# Single-residue replacements in a minibinder against an Enterobacter nuclear transport factor 2 family protein

The starting design was a 63-residue minibinder modelled along an edge strand of its target, a nuclear transport factor 2 family protein from Enterobacter. All structures and outcomes described here are computed predictions, not laboratory measurements.

Target sequence: MIDEIINQFVDYYSEISIRPPHFLDGIYHPDVILTDPFGCYHGLSELKKSLSSLVLKINVRYLLIDEPLINDSSFAITWTLYWSHSLLTLNKVEELNGCTHAYIYNGKVISQVNYYDLGELLYEKIPVLSFAIKKIKKQQNRKP

Starting design: MSSPARVAIRVLRRVKRAARQGRKYKIVLILHDVTDPDVFELAAEIERFARENGWPFRAIYPQ

The binder's first strand paired with the target through backbone hydrogen bonds, from binder Lys26, Val28 and Ile30 to target Ile65, Leu63 and Arg61, respectively. Its first helix laid Val7, Val11 and Val15 over a patch formed by target Tyr62, Leu64, Tyr82 and Val93. Around this core, binder Arg14, Arg23, Lys26 and Arg58 formed salt bridges with target Glu95, Asp66, Asp11 and Glu15, respectively. Each step made one replacement in the best design so far, called the reference, and was compared with it.

## 1. His32→Asp

With His32→Asp in place, predicted binding was far weaker than for the starting design, which remained the reference. The loop histidine had rested against target Asn59 and shared a backbone hydrogen bond with it. The variant could not be placed reliably on the target. A second negative charge beside binder Asp33 may have been unfavorable.

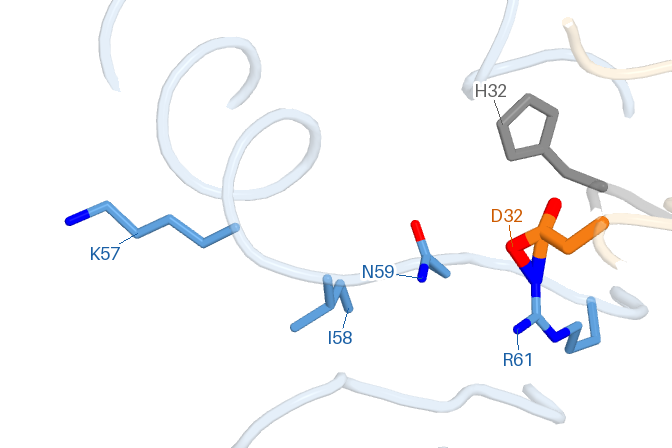
His32→Asp near target Lys57, Ile58, Asn59 and Arg61, with the old side chain in gray, the new one in orange and target residues in blue. Each close-up shows one of several predicted models, with close polar atoms joined by dashes; the description keeps to bonds found in a majority of the models.

## 2. Lys26→Gln

Lys26→Gln was evaluated for its effect on binding, and the prediction was strongly unfavorable. On the pairing strand, the lysine had formed a salt bridge with target Asp11 while lying against target Val10 and Ile65. No dependable binding geometry emerged with glutamine, possibly because a neutral amide cannot supply that charge pairing. Lysine was retained.

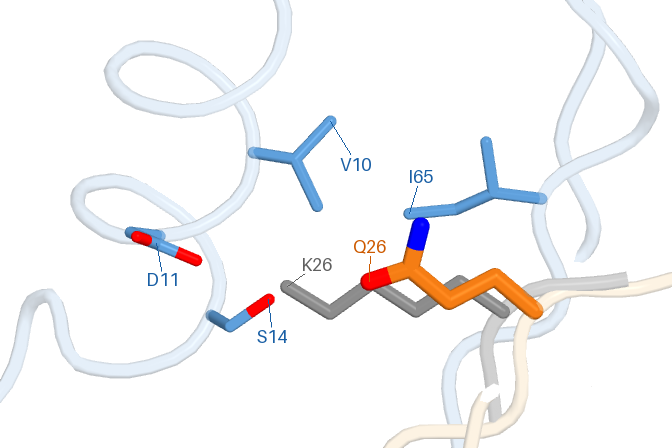
Lys26→Gln with target Val10, Asp11, Ser14 and Ile65.

## 3. Asp33→Asn

With Asp33→Asn, the binder plausibly bound the target better, according to the prediction. The loop aspartate had made no consistent contact, and the asparagine only grazed target Arg61. So faint a contact hardly explains the gain, although removing a negative charge near a target face rich in acidic residues may have helped. This variant became the reference.

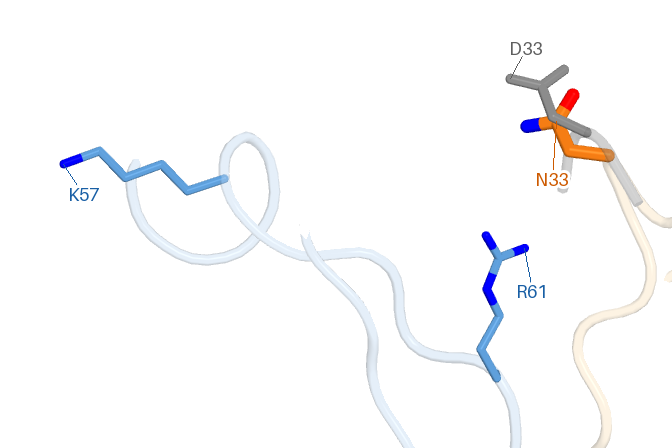
Asp33→Asn with target Lys57 and Arg61.

## 4. Ile27→Leu

In silico, Ile27→Leu left affinity about the same. Both isomers sat against target Leu64 from the pairing strand, suggesting that either shape suited this hydrophobic contact. Binder Lys24 gained a backbone hydrogen bond with target Glu67, while binder Val15 lost touch with target Leu64. The replacement was not carried forward.

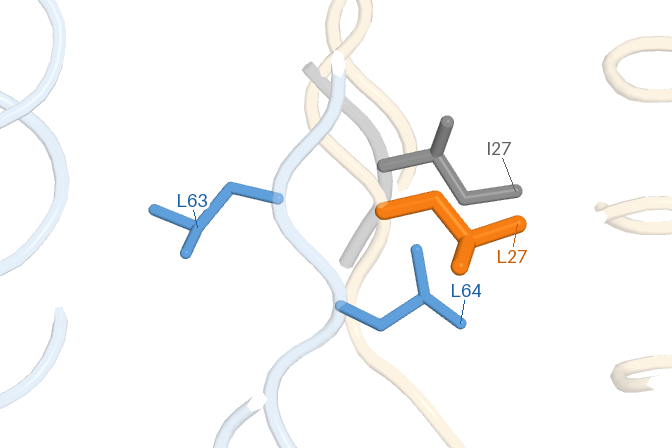
Ile27→Leu beside target Leu63 and Leu64.

## 5. Lys26→Arg

Lys26→Arg likely disfavored complex formation, as modelled, and was not kept. Arginine preserved the lysine's contacts, including the salt bridge with target Asp11, and added a hydrogen bond to target Asn7. Contacts shifted elsewhere: some formed, but binder Ser2 and Pro4 lost contacts with target Val93, and binder Val11 left target Leu64. Positive charge alone thus seemed insufficient, and the slimmer lysine may have fitted better.

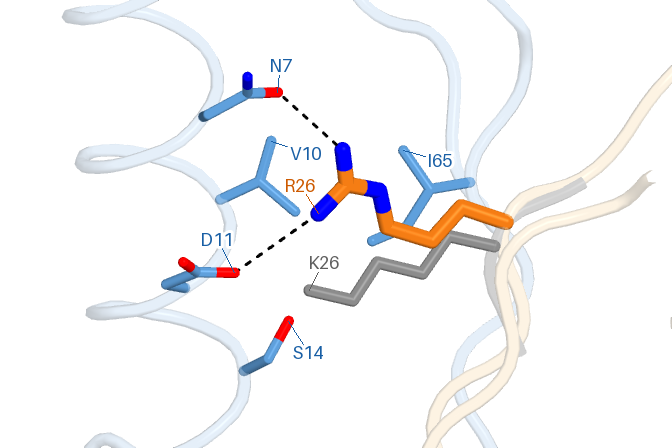
Lys26→Arg with target Asn7, Val10, Asp11, Ser14 and Ile65.

## 6. Val11→Arg

With Val11→Arg in place, computed binding was far weaker than for the reference. The helix valine had nestled among target Tyr62, Leu64 and Tyr82, whereas the variant had no trustworthy placement. A long, charged side chain was probably hard to accommodate on this largely nonpolar patch. Valine stayed.

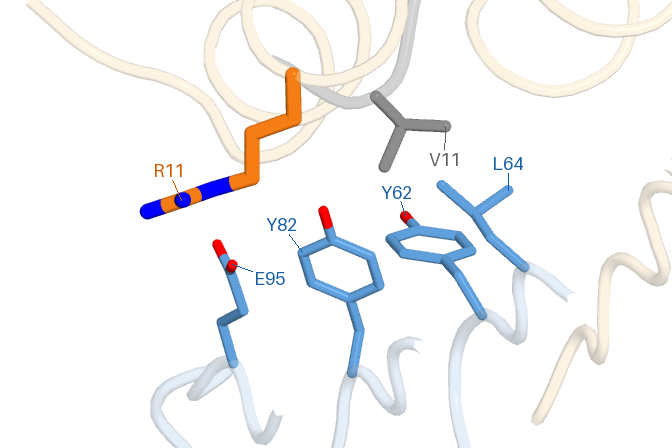
Val11→Arg, overlaid on the reference's pose, with target Tyr62, Leu64, Tyr82 and Glu95.

## 7. Leu31→Gln

Leu31→Gln was assessed for its effect on binding, and the prediction was favorable. In the reference, this leucine at the end of the pairing strand had no persistent target contact, and glutamine merely brushed target Tyr62. Elsewhere, binder Lys26 gained a hydrogen bond to target Ser14, and binder Val28 and Ile60 settled against target Leu63 and Ile18, while binder Ser2 and Pro4 lost contacts. The benefit may therefore have come indirectly, from better seating of the strands. The variant, carrying Asp33→Asn + Leu31→Gln, became the reference.

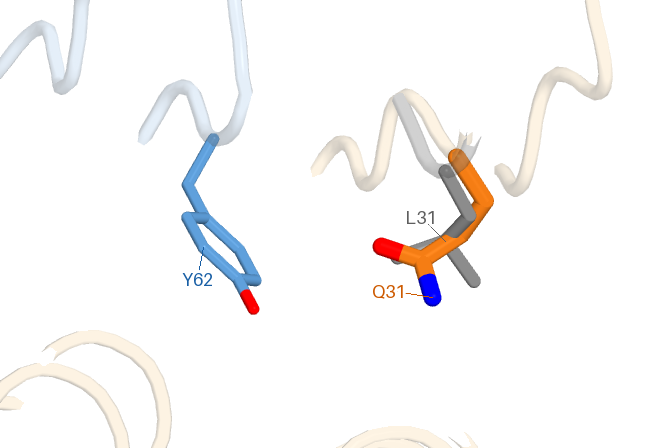
Leu31→Gln beside target Tyr62.

## 8. Ile30→Asp

With Ile30→Asp, the binder was predicted to bind far worse, and the reference stood. Aspartate kept the isoleucine's contacts with target Val60 and Arg61, including the backbone pairing, and added a hydrogen bond to target Ser17. Binder Val28, however, no longer packed against target Leu63. The new bond probably could not repay the cost of partly burying a carboxylate where a hydrophobic strand residue had been.

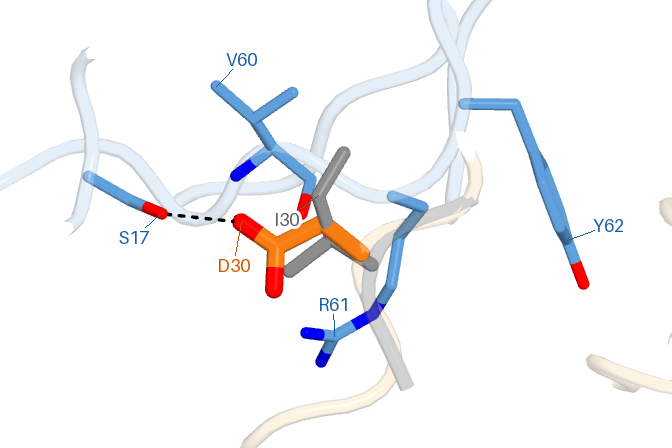
Ile30→Asp with target Ser17, Val60, Arg61 and Tyr62.

## 9. His32→Ser

In silico, His32→Ser made little difference to affinity and was not adopted. By this stage the loop histidine only skimmed target Arg61, and serine made no lasting contact. The ring appeared dispensable, suggesting that the earlier aspartate penalty reflected charge, although that step used a different reference.

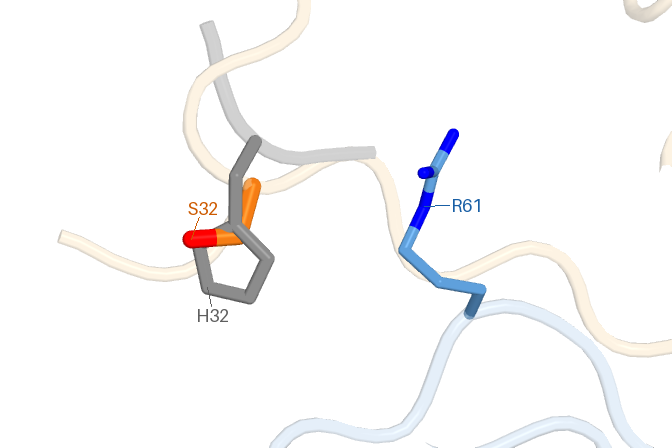
His32→Ser near target Arg61.

## 10. Val28→Trp

Val28→Trp was predicted to disfavor complex formation strongly. The mid-strand valine had fitted against target Ser14 and Leu63. Tryptophan kept the backbone pairing, spread over target Val10, Asp11 and Ser14, and hydrogen-bonded to that serine. Although other contacts formed, binder Lys26 lost its salt bridge with target Asp11, its hydrogen bond to Ser14 and its packing against Ile65. The indole apparently crowded the lysine out of its site, and valine was retained.

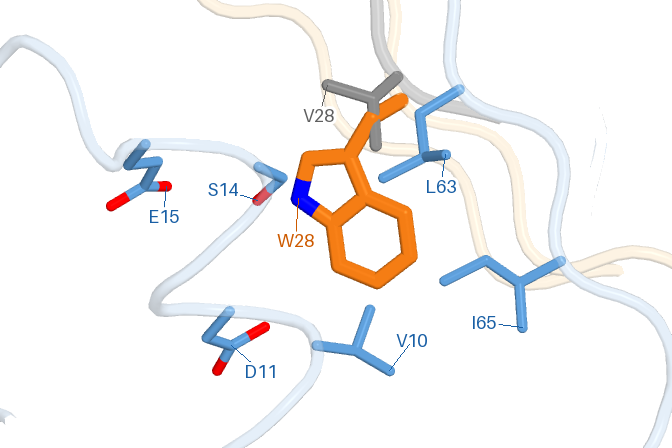
Val28→Trp with target Val10, Asp11, Ser14, Glu15, Leu63 and Ile65.

## 11. Arg23→Glu

With Arg23→Glu in place, modelled binding was weaker than for the reference. The loop arginine's salt bridge with target Asp66 gave way to two negative charges in close proximity, and binder Arg14 lost its hydrogen bond to target Asn97. Losing the charge pair was the likeliest cause, and the replacement was dropped.

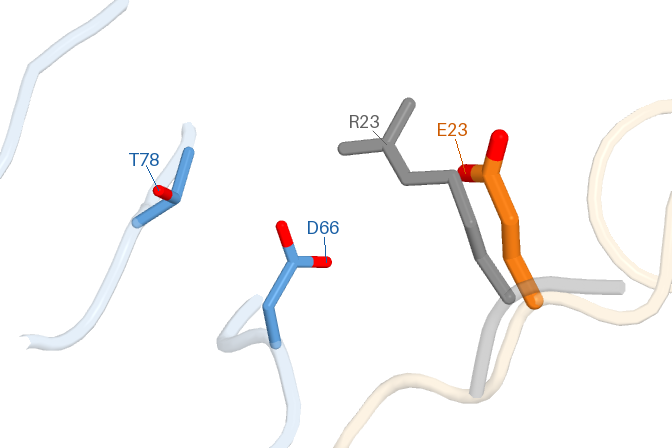
Arg23→Glu near target Asp66 and Thr78.

## 12. Val11→Ile

Val11→Ile was evaluated, and its computed effect on binding was unfavorable. Both helix residues lay against target Tyr62 and Tyr82, so the contacts did not explain the difference. Taken with the arginine result, it suggested a space with little room beyond valine, which was kept.

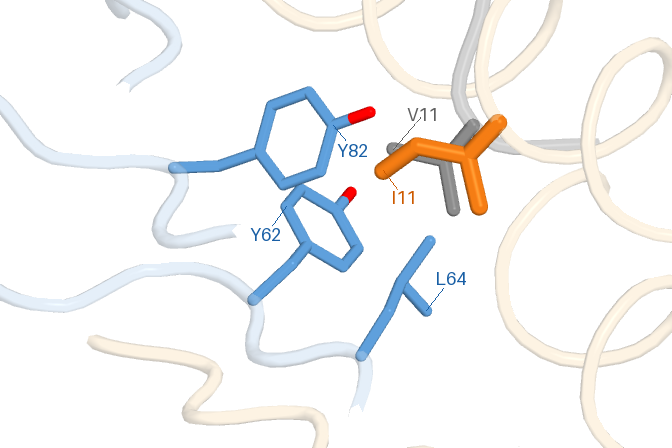
Val11→Ile among target Tyr62, Leu64 and Tyr82.

## 13. His32→Gln

With His32→Gln, the modelled binder plausibly bound about as well as the reference. The histidine's glancing contact with target Arg61 became a hydrogen bond involving the backbone. Such a bond in a peripheral loop may add little, because water competes for the same groups. The reference was unchanged.

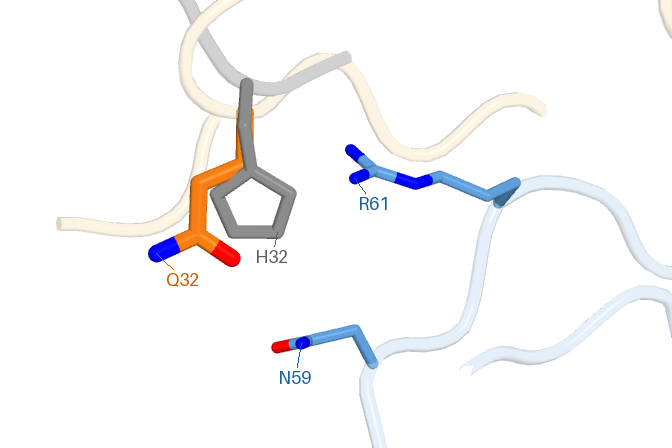
His32→Gln near target Asn59 and Arg61.

## 14. Lys24→Arg

In silico, Lys24→Arg did not appreciably alter affinity. The loop lysine had leaned on target Glu67, and arginine kept that contact while adding a salt bridge. Exposed ion pairs often return little more than they cost in hydration and flexibility, which may have applied here. The replacement was not taken up.

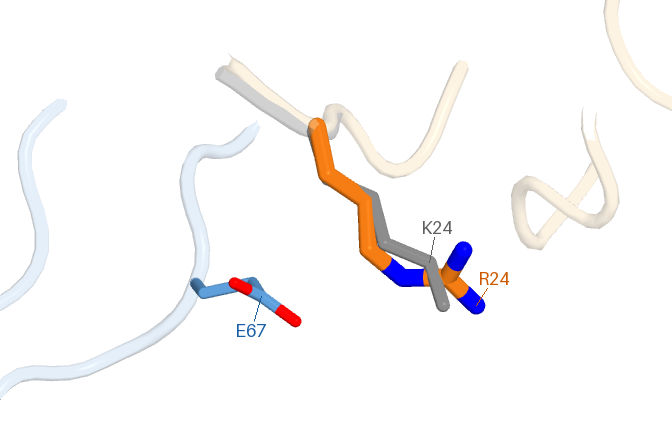
Lys24→Arg beside target Glu67.

## 15. Val7→Phe

Val7→Phe likely disfavored complex formation, and by a large predicted margin. The helix valine had contacted target Tyr62 and Val93. Phenylalanine also reached target Tyr82, and binder Ile46 came against target Tyr62. These added contacts did not account for the decline, though the bulky ring may have disturbed the seating of the helix. Valine remained.

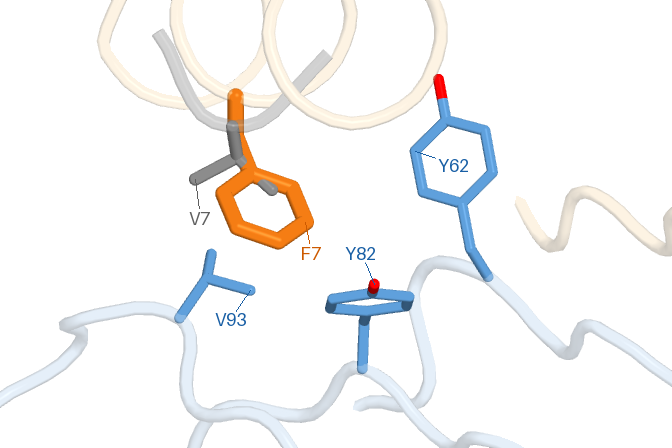
Val7→Phe among target Tyr62, Tyr82 and Val93.

## 16. Leu29→Glu

With Leu29→Glu in place, expected binding was about the same as for the reference. Glutamate preserved this strand position's packing against target Tyr62 and added a hydrogen bond to it. Binder Val7 and Ile46 also gained contacts with target Tyr82 and Tyr62, respectively. The glutamate's methylene groups may have stood in for leucine while the tyrosine partnered its carboxylate. Leucine was kept.

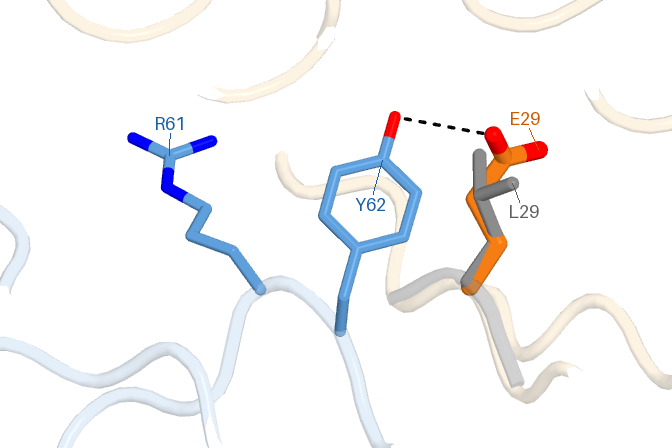
Leu29→Glu with target Arg61 and Tyr62.

## 17. Arg23→Phe

Arg23→Phe was assessed, and its predicted effect on binding was strongly unfavorable. The salt bridge with target Asp66 disappeared, and the ring found no stable partner. Binder Lys26 lost its hydrogen bond to target Ser14, binder Val28 lost its packing against target Leu63, and binder Arg58 approached the similarly charged target Arg19. As with glutamate, the result pointed to a need for positive charge in this loop position, and arginine stayed.

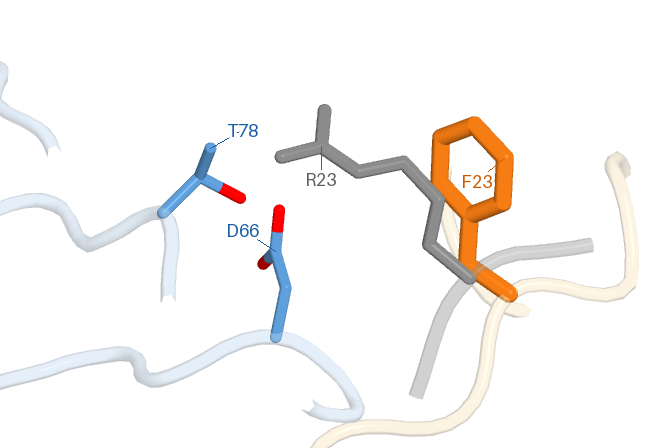
Arg23→Phe near target Asp66 and Thr78.

## 18. Ala8→Phe

With Ala8→Phe, the binder was expected to bind worse, and the replacement was set aside. Alanine and phenylalanine alike made only marginal contact from the helix to target Tyr62, which binder Ile46 now also touched. The contacts offered no clear explanation, beyond added bulk that found no substantial packing on the target.

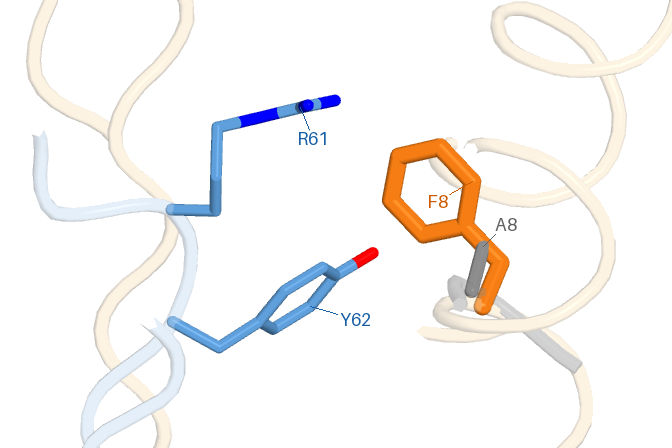
Ala8→Phe with target Arg61 and Tyr62.

## The final design and the target's preferences

The best design carried Leu31→Gln + Asp33→Asn. It was predicted to bind far better than the starting design, and its interface was modelled with confidence.

Final design: MSSPARVAIRVLRRVKRAARQGRKYKIVLIQHNVTDPDVFELAAEIERFARENGWPFRAIYPQ

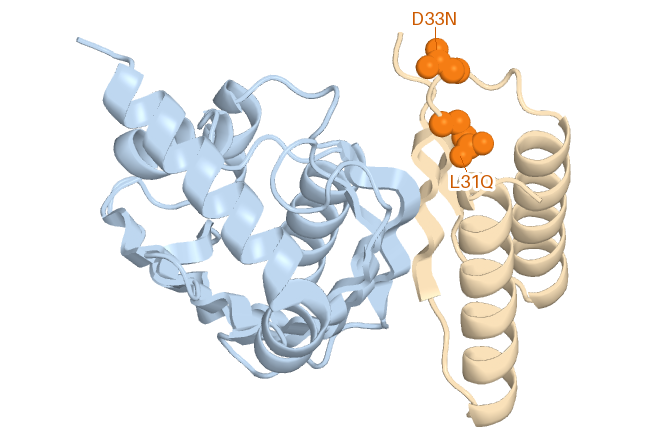
The final complex, with the target in pale blue, the binder in pale orange and the side chains from Leu31→Gln + Asp33→Asn as orange spheres.

The predictions favored a binder strand paired with target Arg61, Leu63 and Ile65, presenting lysine at position 26, a compact valine at 28 and a hydrophobic isoleucine at 30. On the strand's other face, binder Tyr25, Ile27 and Leu29 covered target Leu64 and Tyr62, with leucine tolerated at 27 and glutamate at 29. On the helix, small nonpolar side chains were preferred: valines at 7 and 11 against target Tyr62, Tyr82 and Val93, and alanine at 8.

Around this core, the favored design met acidic target residues with positive charge, notably binder Lys26 at target Asp11 and binder Arg23 at target Asp66. Binder Arg14 and Arg58 paired with target Glu95 and Glu15 but were never varied. Uncharged polar residues suited binder positions 31 to 33, despite making little contact.

The predictions argued against extra bulk at binder positions 7, 8, 11 and 28, aspartate at 30, 32 or 33, loss of the positive charge at 23 or 26, and even arginine in place of Lys26. Additional contacts were no guarantee of better predicted binding, particularly when they displaced an existing salt bridge.